The target is a HAD family hydrolase from Paenibacillus.

Target sequence: MTVLEIKGHSIPCRGLLFDKDGTLLHFMALWGGWADYILRDMEQRLAVMGAGFTVPVEKVLGTIHNPQGRVRSYDLKGPLAMATAEETNGLLAWQLYAAGVPWNEAILQVQQITNQAMFEIRSQKPAFPMPGLQNLLDACRDGGIPVAVVTSDTTDSANEHLDWMGLSSYFHAVIGRDGVKNGKPHPEMVLHACAKMGIRPEEAVVIGDSNGDMQMAKQAGCRLAVGLYQEEGPAEHLIDADLVISDYNEITIKA

Starting nanobody, numbered sequentially rather than by an antibody scheme: QVQLQESGGGLVQAGGSLRLSCAASEHSYTIAVVGWFRQAPGKEREFVAAIIWSVGSTYYADSVKGRFTISRDNAKRTQYLQMSSLKPEDTAVYYCAALEYGLYTSSLNDYDYWGQGTQVTVSS

Structure prediction before any mutation:
């Protein structure tokens, strides 16, 4: 029986399930430029109309900026972290509407802005794997442990980001939000991934950076819910995690 | 905190070649763009070249296109500026720069980390 050695524990494990954004790849590396592009484009459009945002720029999407005005972090309780695509589009469209753009036109302009931001992101492919990830994936492959992605993003987007990192061949399954009826924290994504990997949920370990991932693992009856948190201080948002790591090098695979 | 260190500057005759290197003391997985700027005596610092770290796409100021080549070595976490067909107008302090998050830009105000600079002098 293959085991994970993690935080001084030996955990029997037949499969690993990973969230994507903030777990496999750096959140800010992928989405920071997206947010920055959108906010800058919006500011330019508003300025042409003799207007600006109705709130400080930091409050539009819940971003944190350096002194030069570039997005460098985000509010974990804010829209960038938590809002749906539709909610985000509504927030942005409201800013154009407040400046005098009719609502239907404001929505279309936001769609153009967000599509262009995504086009720019695709040209740079800014998916950066989290520290120690490839070493862990190699160890899982060598130890015969299947791995899967379970993400609130779409399956196609997840596959694209894995491809950018050169990691697609490691993953036995990729389950996006579009592949299930019920998203996180519902256990359905875990059940689908485990079925594709040929294991029971009780044999799987879930790794994620949000409490929704931890709750999903618990509701599915997974062996262990592991939180990933790289910042200094306690991971207070990972209430339901069994263990918290800061780096994948804290996980060792033993035969 | 990323720290950048340039090397390879010096004195060279017009028409000659020089290769600048920029090494990072530590590298964030989130460095998106690395590049070079230069500042000639009495002038403002200006964009020279940049490379998108993830994909290797390159950008050049019009004044250096065809003569300068920027490249990177992922394993060494180092970027290079190969300068050829050098002109006296290329005389400047050359600065290595890095942009942590975001899309390509030629605006110096958008770059997060800067080296100390290395002098390049092109004699006629």
């Amino acid at each position: 029986m293959t085991v994970l050695e993690i935080k001084g524990h030996s955990i029997p494990c037949r499969g690993l399930l990973f969230d994507k954004d903030g777990t496999l790849l750096h959140f800010m590396a992928l989405w920071g430029g997206w947010a920055d592009y959108i906010l800058r484009d919006m500011e330019q459009r508003l300025a042409v109309m003799g207007a600006g945002f109705t709130v400080p720029v930091e409050k539009v999407l819940g971003t944190i900026h350096n002194p030069q005005g570039r997005v460098r972090s985000y509010d974990l309780k804010g829209p960038l972290a938590m809002a749906t695509a539709e909610e985000t589009n509504g927030l942005l469209a409201w800013q154009l509407y407040a400046a005098g753009v009719p609502w239907n036109e404001a929505i279309l302009q936001v769609q153009q802005i967000t599509n262009q931001a995504m086009f720019e992101i695709r040209s740079q492919k800014p998916a950066f794997p989290m520290p120690g990830l490839q070493n862990l994936l190699d160890a899982c492959r060598d130890g015969g442990i299947p791995v899967a992605v379970v993400t609130s993003d779409t399956t196609d987007s997840a596959n694209e980001h894995l491809d950018w990192m050169g990691l697609s061949s490691y993953f036995h399954a990729v389950i996006g939000r579009d592949g299930v009826k019920n998203g996180k924290p519902h256990p359905e994504m875990v059940l689908h991934a485990c079925a594709k990997m040929g294991i029971r949920p009780e044999e799987a370990v879930v790794i994620g950076d949000s409490n929704g991932d931890m709750q999903m693992a618990k509701q599915a009856g997974c062996r262990l819910a592991v939180g990933l948190y790289q910042e200094e201080g306690p991971a207070e948002h990972l209430i339901d995690a069994d263990l918290v790591i800061s780096d994948y090098n804290e996980i060792t695979i033993k035969a | 905190q990323v720290q950048l260190q340039e090397s390879g500057g010096g004195l060279v005759q017009a028409g000659g070649s020089l290769r600048l290197s920029c090494a990072a003391s530590e590298h964030s997985y989130t460095i998106a763009v690395v590049g070079w700027f230069r500042q000639a005596p009495g002038k403002e610092r200006e964009f020279v070249a940049a490379i998108i770290w993830s994909v290797g796409s390159t950008y050049y100021a019009d004044s250096v296109k065809g003569r300068f080549t920027i490249s990177r070595d992922n394993a060494k976490r180092t970027q290079y500026l190969q300068m050829s067909s050098l002109k006296p107008e290329d005389t400047a302090v050359y600065y290595c720069a890095a942009l942590e998050y975001g899309l390509y830009t030629s605006s110096l105000n958008d770059y997060d980390y800067w080296g100390q600079g290395t002098q390049v002098t092109v004699s006629s």

Every structure and binding outcome here is a computed prediction, and none has been measured in an assay.

## Mutant 1

S54N likely favors complex formation in the model, relative to the starting design. In CDR2, S54 hydrogen-bonds to the backbone of target Q124. N54 bonds to the backbone of target K125 instead and packs against target F128, so the longer amide may suit this loop by combining polar and packing contacts. Elsewhere, binder G102 loses its backbone hydrogen bond to Q124, and the salt bridge to target R70 passes from binder D110 to D112. This mutant becomes the baseline.

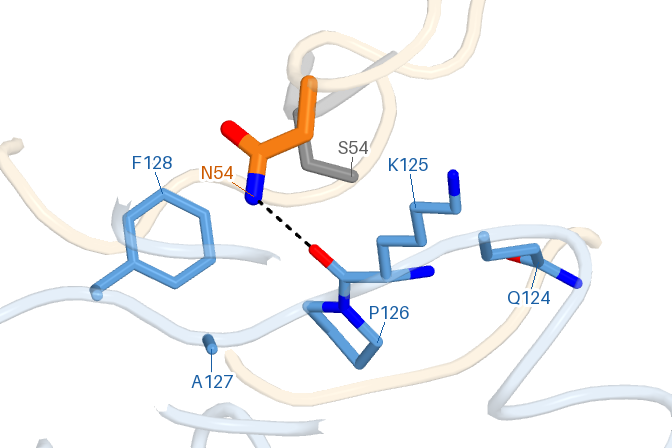
S54N beside target Q124, K125 and F128, with the old side chain in gray, the new one in orange and target residues in blue. Each close-up shows one of several predicted models, with close polar atoms joined by dashes; some don't hold up in repeat predictions, and the text doesn't count them.

## Mutant 2

Per the model, binding after Y29S/I52R/D110T moves sharply downward from the baseline. No reliable pose emerges, so only the old contacts can be read. Y29 in CDR1 grazes target F128, I52 in CDR2 packs against target Q124, and D110 in CDR3 pairs with target R40 while holding R70. Removing that acid or putting a long cation at 52 could each be costly. The baseline stays.

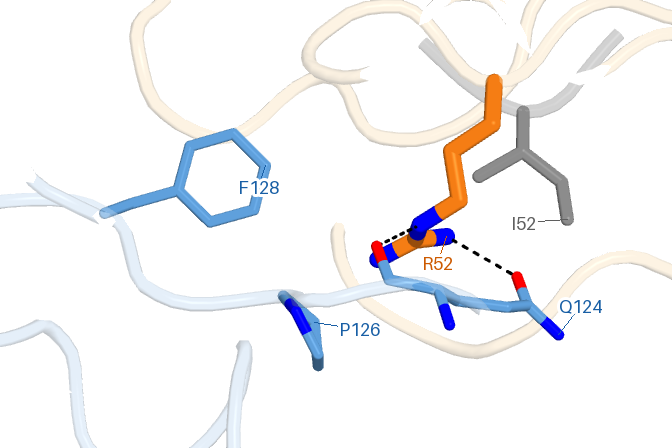
I52R with target Q124, P126 and F128.

## Mutant 3

Consider Y29F/Y101K/L103D, which is predicted to worsen binding greatly. The model cannot place this mutant with confidence. In the baseline's CDR3, Y101 lies against target M28, A29 and R72, and L103 against the helical residues G33, E120, I121 and Q124. The mutations put a lysine near R72 and an aspartate near E120, so like-charge repulsion and lost packing are plausible causes. Y29F, at a marginal contact, cannot be judged separately.

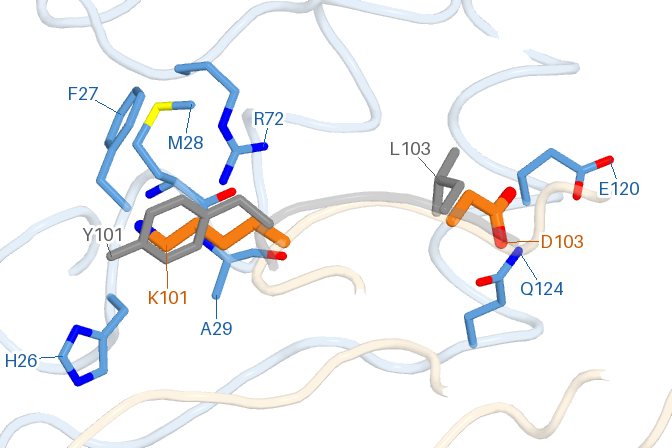
L103D and Y101K laid onto the baseline's pose, with target M28, A29, R72, E120 and Q124.

## Mutant 4

With L99F/E100F in place, the target is predicted to be engaged far worse than by the baseline. In CDR3, L99 packs against target R70, and E100 makes backbone hydrogen bonds to R70 and R72. The mutant has no dependable pose. Adjacent aromatic rings may disturb this stretch of the loop, and they remove an acid from beside the target's arginines.

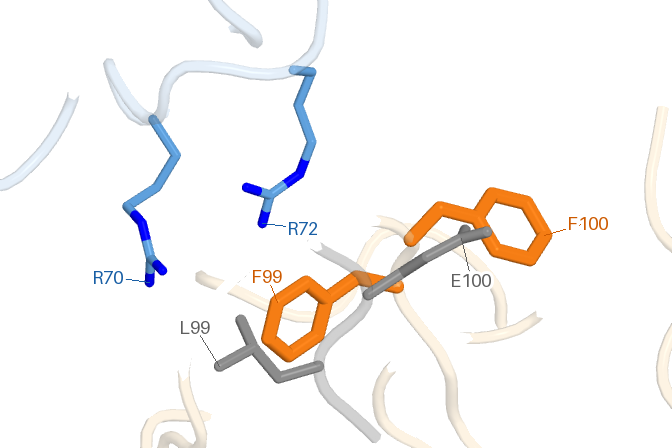
E100F and L99F with target R70 and R72.

## Mutant 5

My reading of the prediction is that I52S/N109Y weakens binding by a wide margin. I52 packs against target Q124, which the smaller serine only brushes. At CDR3 position 109, asparagine and tyrosine both barely reach target Q68. Binder T30 also loses its packing on target H26, and the R70 salt bridge returns from binder D112 to D110. Lost packing at 52 is a reasonable suspect, though N109Y may contribute.

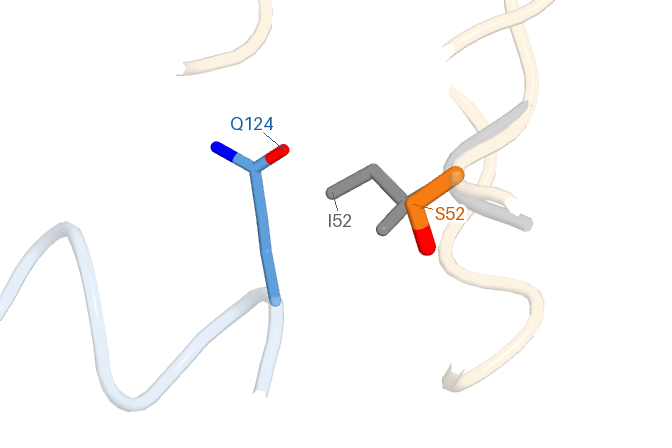
I52S with target Q124.

## Mutant 6

With G102S/L103S/Y104E, predicted binding comes out much weaker than for the baseline. G102 sits lightly against target G33, R70 and Q124, L103 packs into the neighboring helical surface, and Y104 makes a backbone hydrogen bond to Q124. No convincing pose remains. Making this CDR3 segment more polar probably sacrifices nonpolar burial, and losing the glycine may alter its shape.

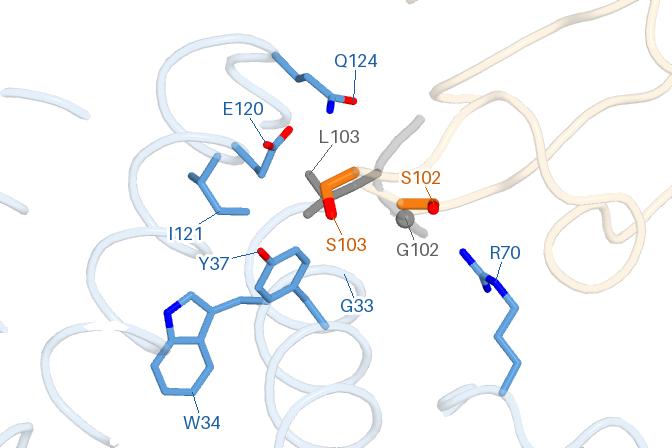
L103S and G102S laid onto the baseline's pose, with target G33, Y37, R70, E120, I121 and Q124.

## Mutant 7

I52H likely disfavors complex formation, and the computed penalty is large. This mutation alone is enough to leave the model without a trustworthy pose, which isolates position 52 as sensitive. Isoleucine offers target Q124 a branched, nonpolar surface, and a flat, polar imidazole apparently cannot stand in for it. Together with the serine and arginine mutants, this suggests a need for a particular fit.

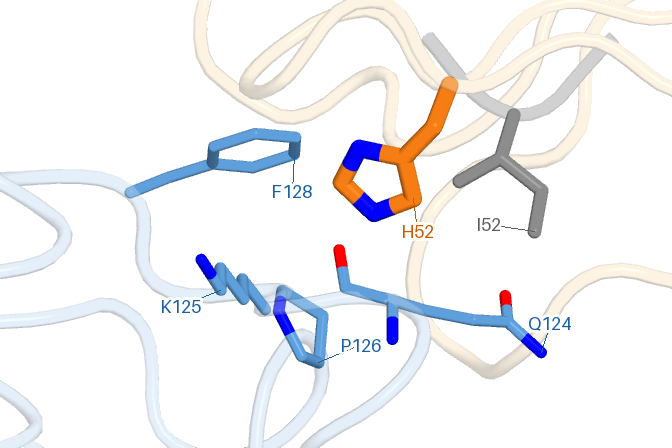
I52H with target Q124, K125, P126 and F128.

## Mutant 8

Per the model, binding after I52K/Y101W/Y104Q falls far below the baseline. The pose is unresolved. The mutations replace the isoleucine against target Q124, enlarge the ring against target M28, A29 and R72, and change the residue whose backbone hydrogen bond holds Q124. Since position 52 is already known to be sensitive, this result says little about tryptophan at 101 or glutamine at 104.

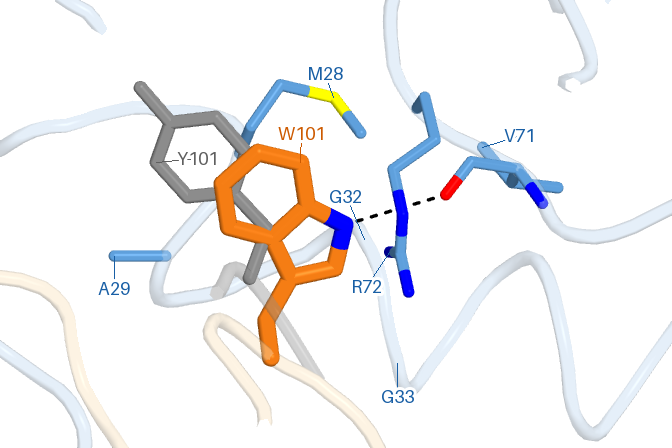
Y101W with target M28, A29, G33 and R72.

## Mutant 9

Consider N54M/V55G/L103T, which in the model worsens binding severely. No credible pose is found. Methionine lacks the amide with which N54 can bond to the backbone of target K125, glycine removes the side chain that V55 packs against target Q124 and K125, and threonine is shorter and more polar than L103. Both CDR2 and CDR3 probably lose grip, in unknown proportions.

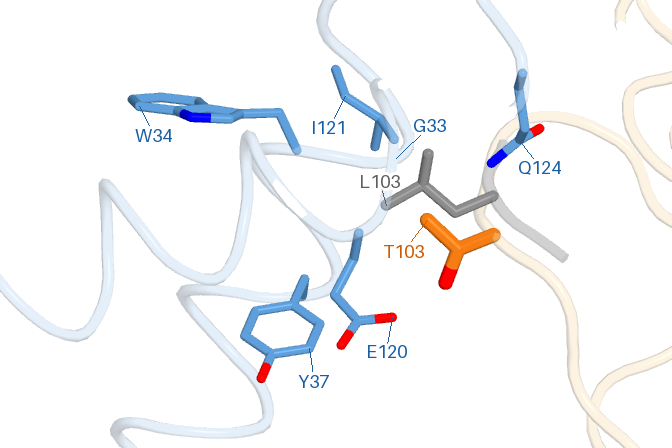
L103T with target G33, Y37, E120, I121 and Q124.

## Mutant 10

With Y29D/Y101F in place, the target is predicted to be engaged better than by the baseline. Y29 only grazes target F128, whereas D29 lightly touches H26, F128, P129 and P131. F101 keeps the tyrosine's packing on target M28 and A29 and its backbone hydrogen bond to R70, but no longer packs on R72. Binder L99 also loosens from R70. The contacts do not clearly explain the gain, although a ring without a hydroxyl may suit the nonpolar M28 and A29. Both mutations enter the baseline.

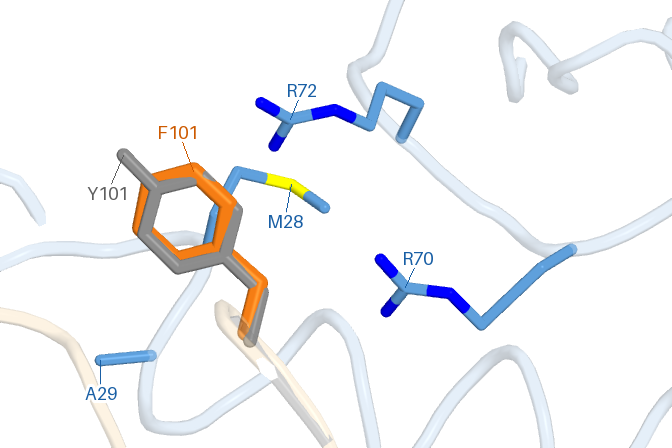
Y101F with target M28, A29, R70 and R72.

## Mutant 11

My guess from the model is that L99A/L103F/D112Y weakens binding drastically. L99 is now only in light contact with target R70, but L103 fits among target G33, Y37, E120, I121 and Q124, and D112 in CDR3 forms a salt bridge with R70. The mutant cannot be placed reliably. Phenylalanine may be too bulky for the leucine's site, and tyrosine cannot supply the aspartate's charge. The baseline is unchanged.

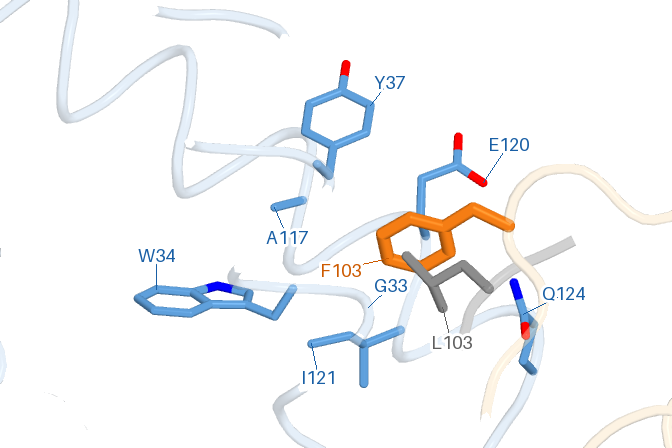
L103F with target G33, Y37, E120, I121 and Q124.

## Mutant 12

With F101T/Y104K/D112T, computed binding comes out far weaker than for the baseline. No pose is convincing. Threonine at 101 offers little to replace the ring against target M28 and A29, and threonine at 112 cannot form the salt bridge to target R70. Y104, with its backbone hydrogen bond to target Q124, becomes a cation. Making CDR3 more positive near the target's arginines may compound the lost packing.

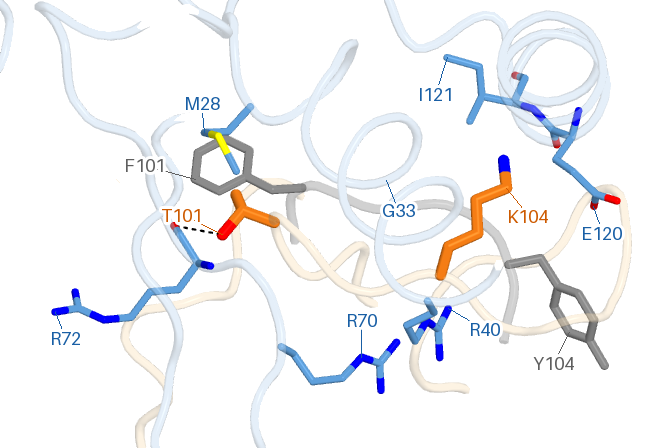
F101T and Y104K with target M28, R40, R70, R72 and E120.

## Mutant 13

I52L/G102R likely disfavors complex formation, by a large predicted margin. The model settles on no pose. G102 lies close to target A29, G33 and R70, where an arginine would add both bulk and a charge like that of R70. Leucine keeps the nonpolar character of I52 against target Q124 but changes its branching. Whether that conservative swap is tolerated alone remains open.

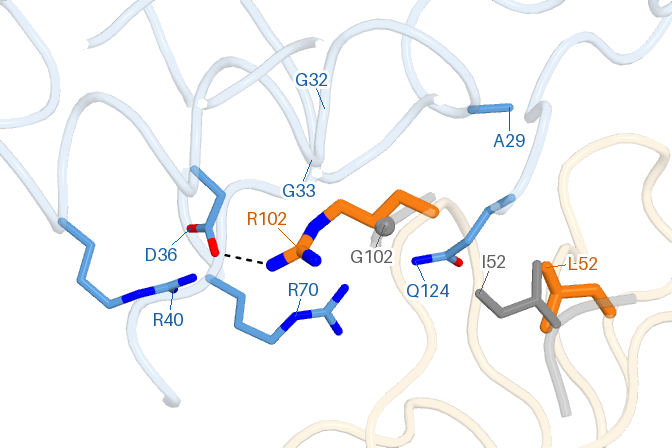
G102R and I52L with target A29, G33, R40, R70 and Q124.

## Mutant 14

Per the model, binding after D29P/L99I moves downward from the baseline. P29 retains only a faint contact with target F128, giving up the aspartate's light touches on H26, P129 and P131. I99 skims target R70 just as leucine does. Binder E100 loses its backbone hydrogen bond to R70, and L103 its packing on target Y37. Proline's rigidity or isoleucine's beta branching may shift the loops, and neither mutation is kept.

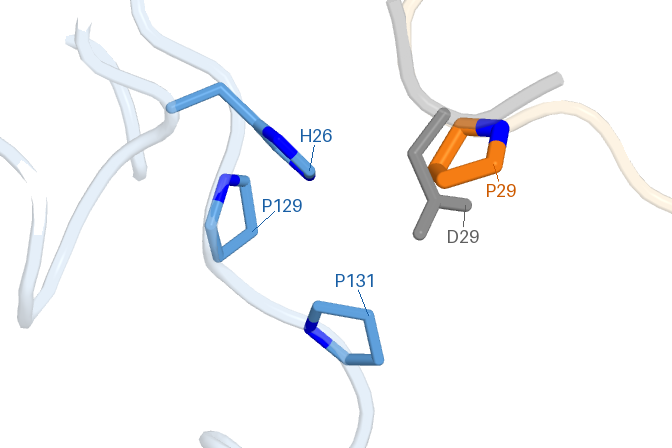
D29P with target H26, P129 and P131.

## Mutant 15

Consider T30S/G102S, which is predicted to worsen binding substantially. In CDR1, S30 packs on target H26 as T30 does. S102 packs on target P126, replacing the glycine's light contacts with A29, G33 and R70. Binder E100, F101 and D110 all lose their backbone hydrogen bonds to R70, and a new salt bridge from D110 to R70 does not make up the loss. A side chain at 102 may displace CDR3, which would fit the earlier serine and arginine mutants, though T30S is not ruled out.

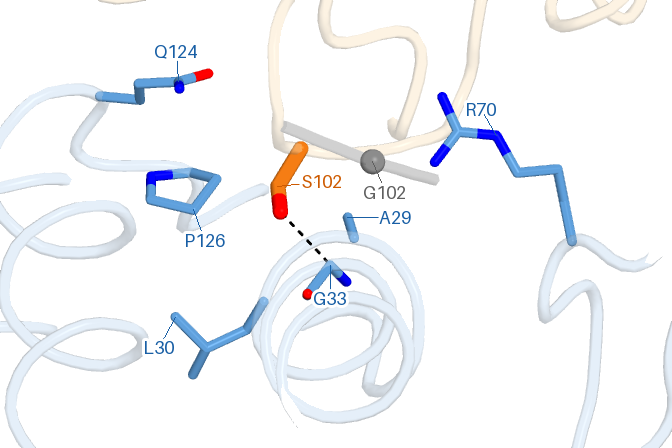
G102S with target A29, G33, R70, Q124 and P126.

## Mutant 16

With A32N/V33I/S107D in place, the modelled target is engaged better than by the baseline. In CDR1, A32 barely reaches target F128, while N32 hydrogen-bonds to the backbone of Q124 and packs on P126 and F128. I33 gains a light touch on Q124, and CDR3 position 107 makes no steady contact before or after. Binder L99 packs on target R70 again, and F101 gains a backbone-to-backbone hydrogen bond with target G33. N32 offers the most visible explanation, but it is never tested alone. All three mutations join the baseline.

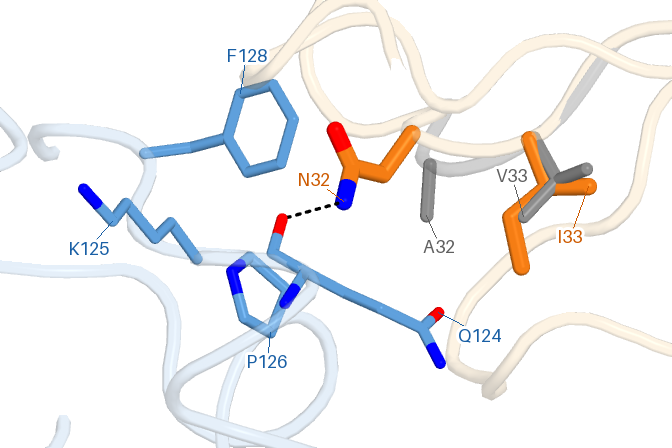
A32N and V33I with target Q124, K125, P126 and F128.

## Mutant 17

I infer from the model that N32P/F101Y weakens binding considerably. P32 keeps the packing on target F128 but loses P126 and the hydrogen bond to Q124. Y101 still packs on target M28, A29 and R72, but loses H26 and trades its backbone hydrogen bonds with G33 and R70 for one with R72. Binder L99 and E100 also loosen from these arginines, despite new bonds from G102 to Q124 and D110 to R70. Tyrosine at 101 supports a pose in earlier designs, so proline is a plausible culprit, though the effects cannot be separated.

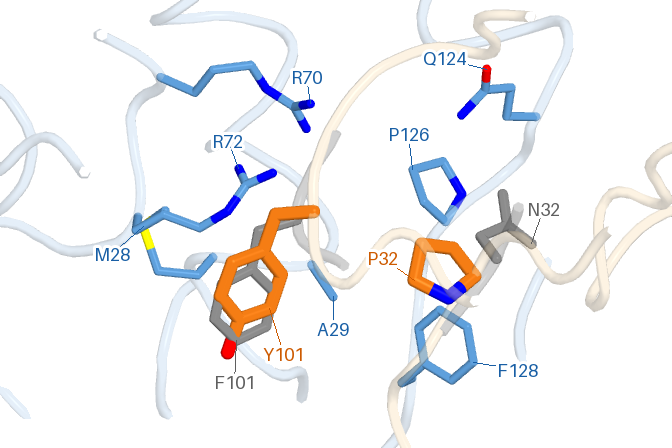
F101Y and N32P with target M28, A29, R70, R72, Q124, P126 and F128.

## The design and its target

The best design is mutant 16, which carries Y29D/A32N/V33I/S54N/Y101F/S107D. It is predicted to bind far better than the start, with a confidently modelled interface.

Final sequence: QVQLQESGGGLVQAGGSLRLSCAASEHSDTINIVGWFRQAPGKEREFVAAIIWNVGSTYYADSVKGRFTISRDNAKRTQYLQMSSLKPEDTAVYYCAALEFGLYTSDLNDYDYWGQGTQVTVSS

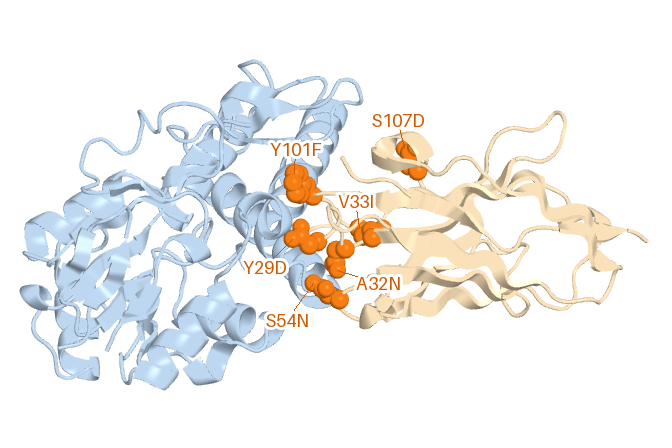
The final complex, with the target in pale blue, the binder in pale orange and side chains that differ from the start as orange spheres.

Along target Q124 to F128, the predictions favor asparagines at binder positions 32 and 54, which bond to the target's backbone while packing against F128. They also favor nonpolar packing from I52 and V55, with Y104 making a backbone hydrogen bond to Q124 and T30 resting on nearby target H26.

On the helical surface, the predictions favor phenylalanine at 101 against target M28 and A29, glycine at 102, and leucine at 103 among target G33, Y37, E120, I121 and Q124. Target R40, R70 and R72 are best met by the acids E100, D110 and D112, with L99 packing on R70 and the CDR3 backbone hydrogen bonds intact.

The predictions argue against replacing I52 or L103, adding a side chain at 102, removing the CDR3 acids, bringing cations near the target's arginines, and placing proline at 29 or 32. Only S54N and I52H are tested alone, so the other preferences are inferred from combined mutations and their contacts.